The target is the LysM domain-containing protein from Brevibacillus.

Target sequence: MNYTVRAGDTLNSIAARFGVPVQELIRVNNIAYPYYIYVGQNLYIPVSTTPAPTSDVERRLTRVENRVDALRDDYTKLDDRVDRLETRMNRLEARVTRLERIVPAPPPTPTVRPTPRPTATPRPR

Starting binder sequence: SKEEERLIRTTNDLEDEIDELEAEVDAEERNNKKGLDPLVRKFYRFLRKFERLRRRLARAEAKFDALQ

Backbone model:
């Protein structure tokens, strides 16, 4: 952002006011030793270019958030796949049972109560 | 994560296995009976694998939810 130097400003006071390191303010404006500034001088204030410790923490938090979102999406997709697999399994069980009735077959396995959330096998729980 | 990769691989394997079982049931429905006993055994083996997948997925989801 641009700032026009006012009476009483120093490089230190301007840097403190805008929360930037004074060395960055000096560097981006090419201010040479002994670092004089003038009332009415235009300075570029590097509020977005300073690699502050808070920006590193913010970048790391964004990375973690993206990983959590990716994991959530992966588990949602995996749930959908497993649900579809369960539906196919249930249909297949009915087809196999029908085939067993055509052949003189052993008695059916113990019946499974339809429950939406438990594991799909009827035997051990 | 390694748990997620294992679950995906197991899901892929079970999807392949149920494709094969469906084809075998199709064959038995068309022309009756030559492989019914082995097919029933394969199907119950699949059921046990599927139950294990369900339990592992539920544990992984509970672990993920605990991180929030």
């Amino acid at each position: 952002m641009n700032y026009t130097v006012r009476a009483g400003d120093t490089l230190n006071s301007i840097a403190a006011r805008f929360g930037v390191p004074v060395q960055e303010l000096i560097r981006v404006n090419n201010i040479a030793y002994p670092y004089y500034i003038y009332v009415g001088q235009n300075l570029y204030i590097p509020v977005s270019t300073t690699p502050a410790p808070t920006s590193d923490v913010e970048r790391r938090l964004t990375r973690v958030e993206n990983r959590v979102d990716a994991l959530r999406d992966d588990y949602t997709k995996l749930d959908d796949r497993v649900d579809r697999l369960e539906t196919r399994m249930n249909r297949l069980e009915a087809r196999v049972t029908r085939l067993e009735r055509i052949v003189p077959a052993p008695p059916p396995t113990p019946t499974v109560r339809p429950t939406p959330r438990p594991t799909a096998t009827p035997r051990p729980r | 994560s390694k748990e997620e990769e294992r679950l995906i691989r197991t899901t892929n394997d079970l999807e392949d296995e149920i494709d094969e079982l469906e084809a075998e049931v199709d064959a038995e429905e068309r022309n009756n009976k030559k492989g019914l006993d082995p097919l029933v055994r394969k199907f119950y083996r699949f059921l046990r694998k599927f139950e294990r997948l369900r339990r592992r997925l539920a544990r992984a989801e509970a672990k993920f939810d605990a991180l929030q």

All structures and binding effects described here come from computational prediction rather than measurement.

## Variant 1: E15K

E15K reverses a charge in the binder's first helix. The starting design cannot be placed reliably on the target, so the partners of E15 are unknown. In our computational screen, E15K is predicted to weaken binding. The variant has no dependable placement either, leaving no contacts to explain the loss, and the starting design remains the parent.

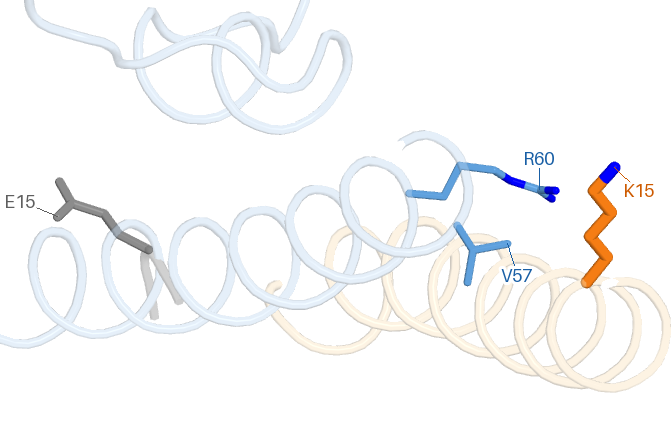
E15K near target V57 and R60, with the old binder laid onto the new pose, the old side chain gray, the new one orange and target residues blue. In every panel, a dashed line is a polar contact in that particular model; the text counts only contacts that most of the models share.

## Variant 2: I18E/F50R/A60V

Charged residues replace the hydrophobic I18 in binder helix 1 and F50 in helix 2, while A60, also in helix 2, grows to valine. None has known contacts in the parent. This variant is predicted to be a worse binder than the parent. Its position on the target is uncertain. Losing two hydrophobic side chains may be costly, but the three effects cannot be separated.

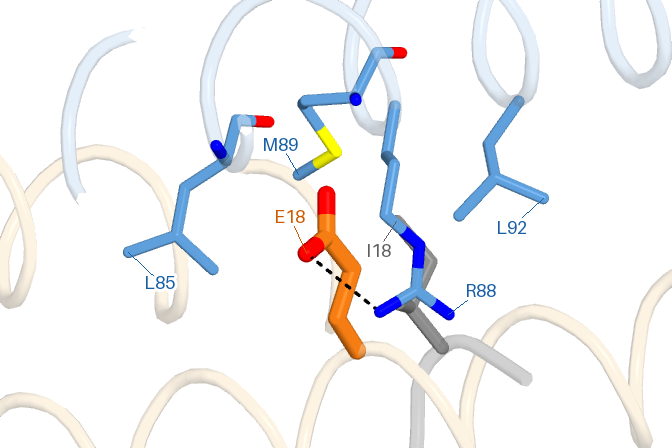
I18E shown with target L85, R88, M89 and L92.

## Variant 3: F50R/R54I

Binder helix 2 trades an aromatic ring for a charge at position 50 and a charge for a branched hydrocarbon at 54, again with no established partners. The resulting binder is modelled as looser than the parent. No reliable pose emerges. F50R is shared with the previous variant, which makes it a suspect without isolating it.

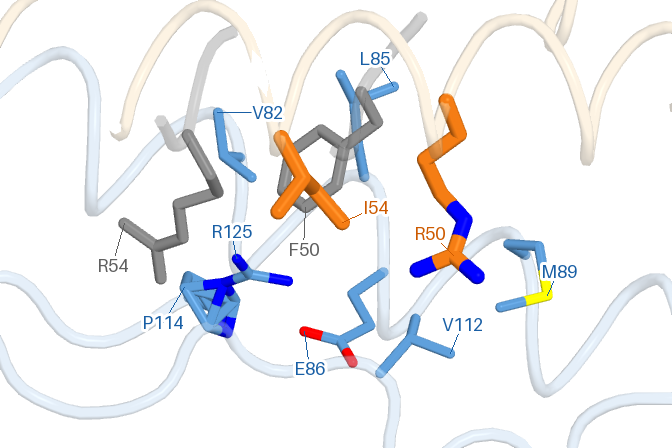
F50R/R54I shown with target residues including V82, L85, E86 and M89.

## Variant 4: D19W/E28H/V40M

Two acids in binder helix 1 become ring-bearing residues, and V40 in helix 2 becomes a longer, flexible methionine. What they touch in the parent is unresolved. With these mutations, predicted binding goes down. The complex is still too uncertain to offer a structural reason.

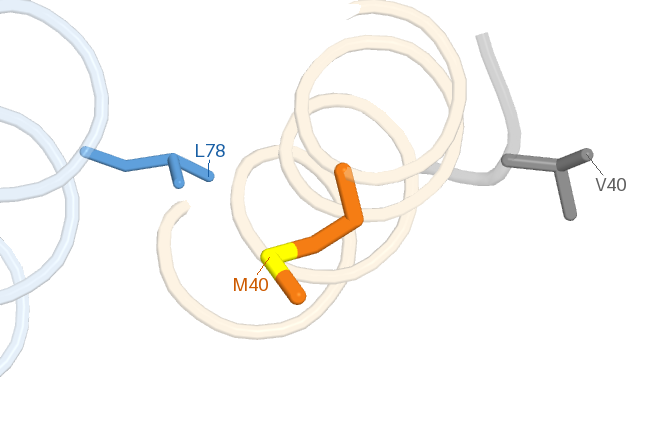
V40M near target L78, with the old binder laid onto the new pose.

## Variant 5: I18V/F50K/E51D

This variant shortens binder I18 and E51 by one carbon each and replaces F50 with lysine, all without known parent contacts. The computed verdict is a probable loss in affinity. The binder again has no settled placement. Every variant with a positive charge at position 50 has fared worse, though always alongside other mutations.

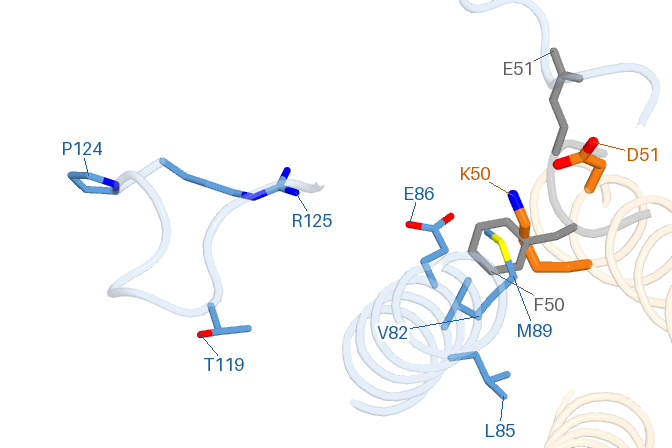
F50K/E51D shown with target residues including V82, L85, E86 and M89.

## Variant 6: L14F

L14, in binder helix 1 and with no assigned partner, becomes a bulkier phenylalanine. The calculations predict that L14F weakens binding. The rigid ring may fit less well than leucine, but there is no trustworthy pose to support that inference.

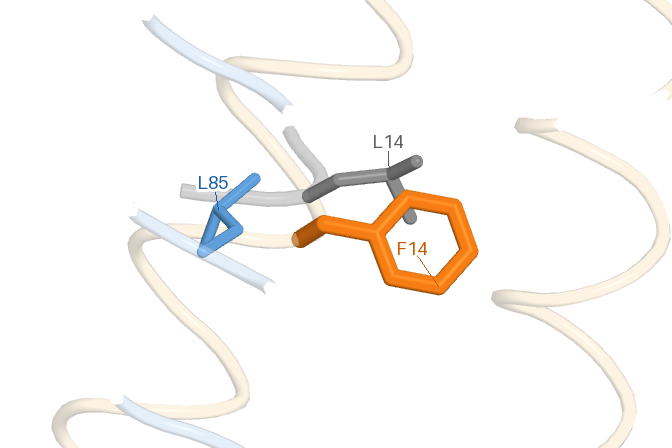
L14F shown with target L85.

## Variant 7: L14F/E29I

L14F now comes with E29I, which removes an acid further along binder helix 1. The parent contacts of both are unknown. Against this target, the pair is expected to bind worse than the parent. Placement remains uncertain, and because L14F is unfavorable alone, the loss says little about E29I. The starting design is still the parent.

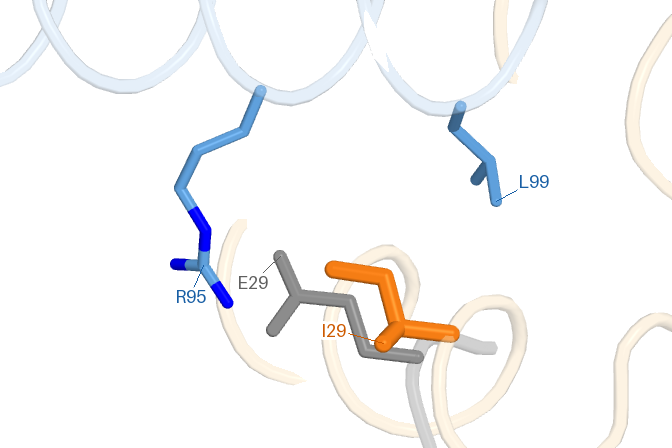
E29I shown with target R95 and L99.

## Variant 8: L47K

L47K puts a positive charge in binder helix 2, replacing a leucine whose contacts cannot be assigned. The resulting binder is predicted to hold the target far more tightly than the parent.

The complex now has a well-defined pose, in which binder K47 lies against target M89 and forms a salt bridge with target E93. Lysine plausibly suits this boundary between nonpolar and acidic surface: its hydrocarbon stem covers the methionine, while its amine gives the glutamate a partner that leucine cannot provide. L47K is carried forward.

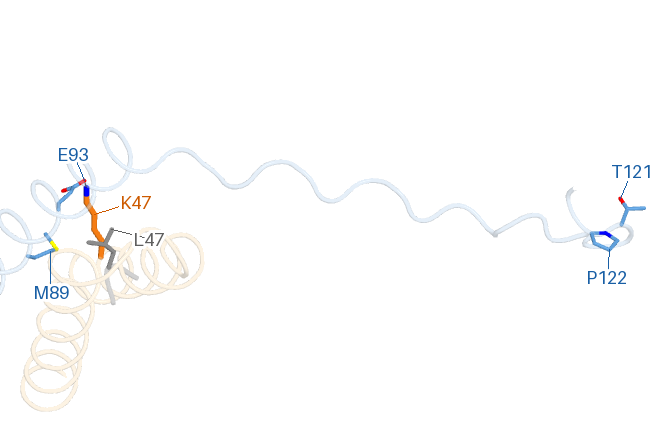
L47K shown with target M89, E93, T121 and P122.

## Variant 9: I18F/E29Q/V40D

In the new parent, binder I18 nestles among target L85, R88, M89 and L92. Binder E29 pairs with target R95 and touches L99, and binder V40 rests against target E100. With I18F/E29Q/V40D, predicted binding drops sharply.

The defined pose is lost. Phenylalanine could crowd the site that isoleucine fills, glutamine cannot keep the salt bridge, and aspartate would bring a like charge toward target E100. Any of these may contribute, and none is kept.

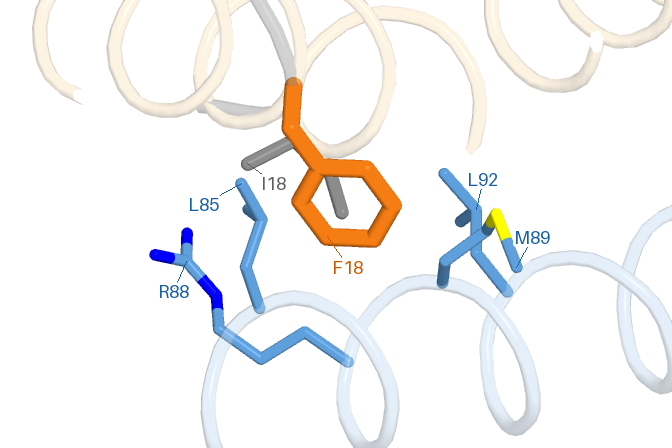
I18F among target L85, R88, M89 and L92, with the variant laid onto the earlier design's pose.

## Variant 10: E28A/E61R

E28 in binder helix 1 only grazes target L99. E61 in helix 2 leans on target Y75, with its negative charge close to target D79. The modelling points to a probable gain in affinity for E28A/E61R.

Binder R61 keeps the tyrosine contact and forms a salt bridge with target D79, while A28 stays marginal. Elsewhere, binder K33 reaches target L99 and binder R54 leaves target V82. Turning repulsion into attraction is the likeliest explanation, although E61R is not tested alone. Both mutations join the parent.

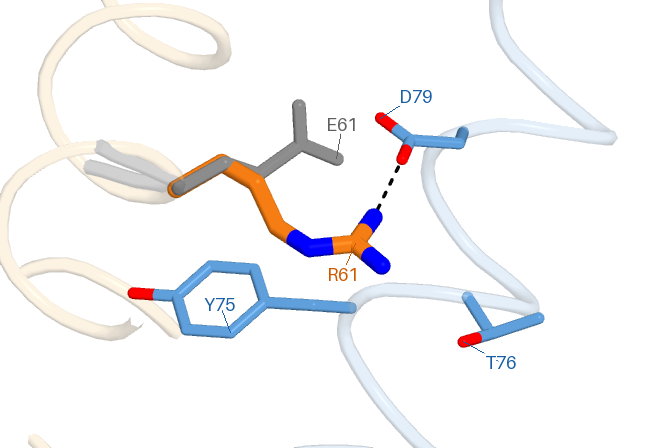
E61R shown with target Y75, T76 and D79.

## Variant 11: A60F

The methyl group of A60, in binder helix 2, sits against target Y75. Enlarging it with A60F is predicted to weaken binding.

F60 still meets the tyrosine, but other contacts shift. Binder R54 gains target D79 and V82, while binder E4 loses target L71 and binder K33 loses target L99 and I102. The ring may nudge the binder out of position, with costs at both ends of the interface. Alanine stays.

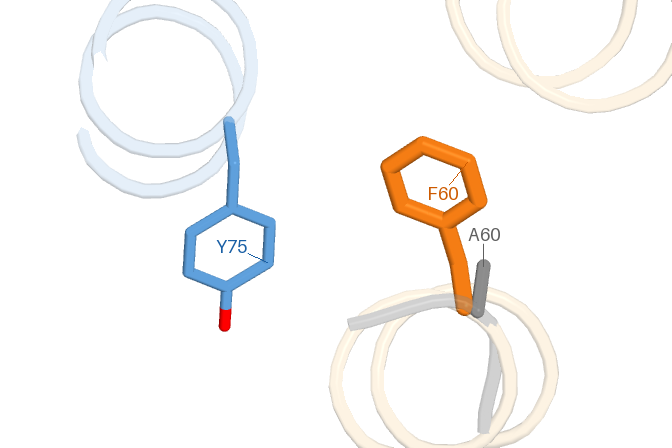
A60F beside target Y75, with the old binder laid onto the new pose.

## Variant 12: L7Q/E15D/D26E

All three mutations lie in binder helix 1. L7 brushes target Y75 and L78, E15 forms a salt bridge with target R81 and touches L85, and D26 pairs with target R95. The variant is computed to be a worse binder than the parent.

Q7 remains peripheral, D15 keeps its salt bridge but loses target L85, and E26 hardly engages target R95. Binder E4, K33 and L53 also lose packing. Both acid swaps preserve charge, so side-chain length may matter here, though L7Q could contribute too. The parent is unchanged.

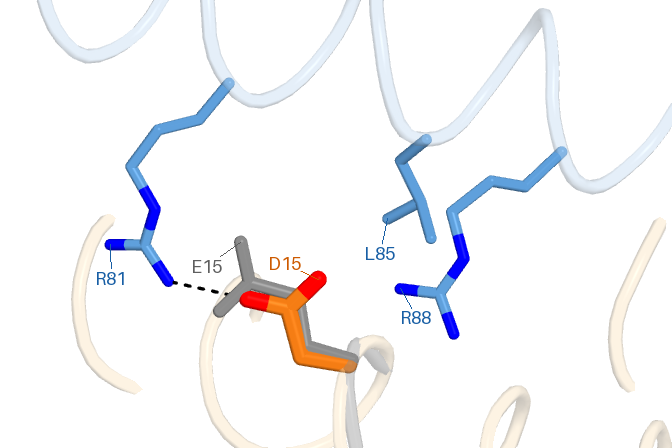
E15D near target R81, L85 and R88, with the old binder laid onto the new pose.

## Variant 13: L36S/F64H

Two hydrophobic residues at opposite ends of binder helix 2 become more polar. L36 contacts target L99, and F64 lies among target V68, L71, R72 and Y75. The resulting binder is predicted to be about as tight as the parent.

S36 has no lasting contact, while H64 retains target L71, R72 and Y75 and hydrogen-bonds to the backbone of V68. Binder E4, L21 and A28 gain packing as K33 loses it. Histidine seems able to fill much of the ring's role, and gains may offset losses. Neither mutation is adopted.

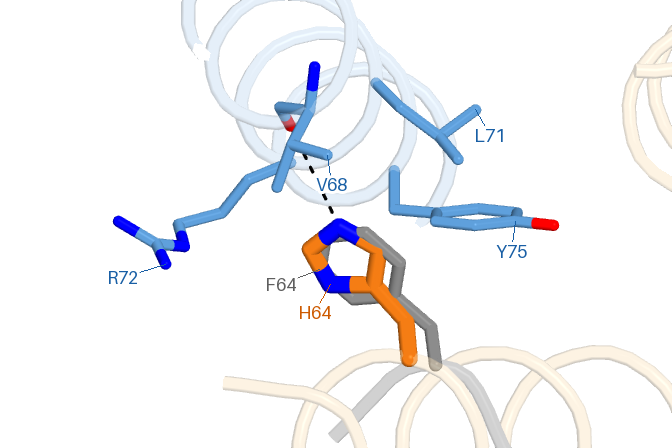
F64H shown with target V68, L71, R72 and Y75.

## Variant 14: D19Q

D19Q neutralizes an acid in binder helix 1 that forms a salt bridge with target R88. Predicted binding stays essentially where it is. Q19 makes only glancing contact with the arginine, so this bridge appears dispensable, perhaps because pairing the charges barely repays the cost of shedding their water. The parent keeps D19.

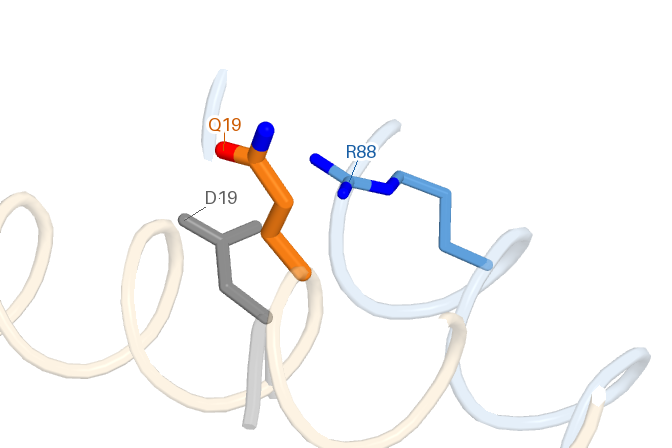
D19Q shown with target R88.

## Variant 15: E4L/D37R/E51Y

E4 in binder helix 1 touches target L71 and D74, placing two negative charges close together. D37 and E51 in binder helix 2 have no persistent target partners. The prediction for E4L/D37R/E51Y is a probable gain in affinity.

Binder L4 now rests on target Y75 and binder Y51 on target M89, while R37 still lacks a steady contact. Binder L36 also reaches target V103 and binder Y44 hydrogen-bonds to target E93, although binder L53 loses target V82. Relieved repulsion and added nonpolar contact could both help, but no single mutation can take the credit. All three are carried forward.

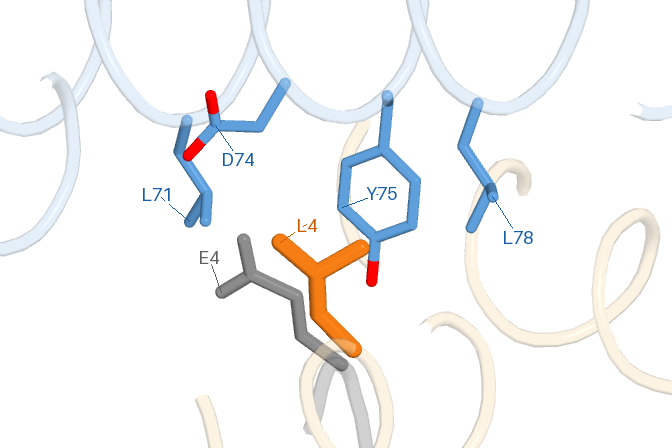
E4L near target L71, D74, Y75 and L78, with the old binder laid onto the new pose.

## Variant 16: L21I/R54K

L21 in binder helix 1 skims target L92, and R54 in helix 2 forms salt bridges with target D83 and E86. L21I/R54K is predicted to leave binding about unchanged.

I21 sits more fully against target L92, while K54 keeps the bridge to E86 but not to D83. Binder L14 also loses target L85. The added packing may balance these losses, and the parent is retained.

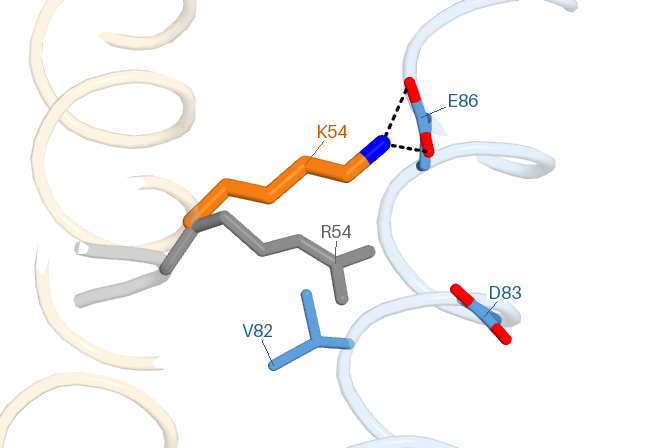
R54K shown with target V82, D83 and E86.

## The best design

The best design is variant 15, which carries E4L/E28A/D37R/L47K/E51Y/E61R relative to the start. It is predicted to bind far better than the starting design, with a confidently modelled interface.

Final binder sequence: SKELERLIRTTNDLEDEIDELEAEVDAAERNNKKGLRPLVRKFYRFKRKFYRLRRRLARARAKFDALQ

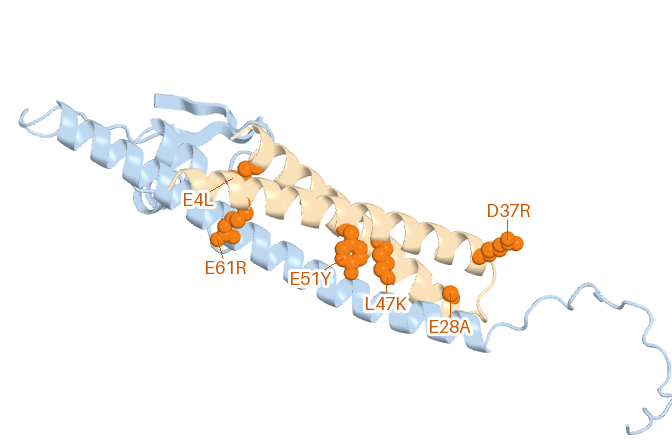
The whole final complex, with the target pale blue, the binder pale orange and side chains that differ from the start as orange spheres.

## What the target wants

The predictions favor two binder helices laid along the target's largely helical stretch from V68 to V103, with a hydrophobic center. Binder L14, I18, F43, F46 and F50 together cover target V82, L85, M89 and L92. Binder L4, L57, A60 and F64 gather around target Y75, and binder L36 meets target L99 and V103 at the other end.

Around this strip, complementary charges are favored. The clearest case is lysine at binder position 47, which touches target M89 and pairs with E93, and alone brings a large predicted gain. Binder R54 and R61 face target D83, E86 and D79, while binder acids E15, E22, D26 and E29 face target R81, R88 and R95. There appears to be latitude at binder position 19, and for the pairs L36S/F64H and L21I/R54K.

Single mutations argue against phenylalanine at binder position 60 and, in the starting background, against phenylalanine at 14 or lysine at 15. Combined mutations suggest, less firmly, keeping isoleucine at 18 and phenylalanine at 50, preserving the lengths of the acids at 15 and 26, and avoiding acids at 4, 40 and 61, where they would face target D74, E100 and D79.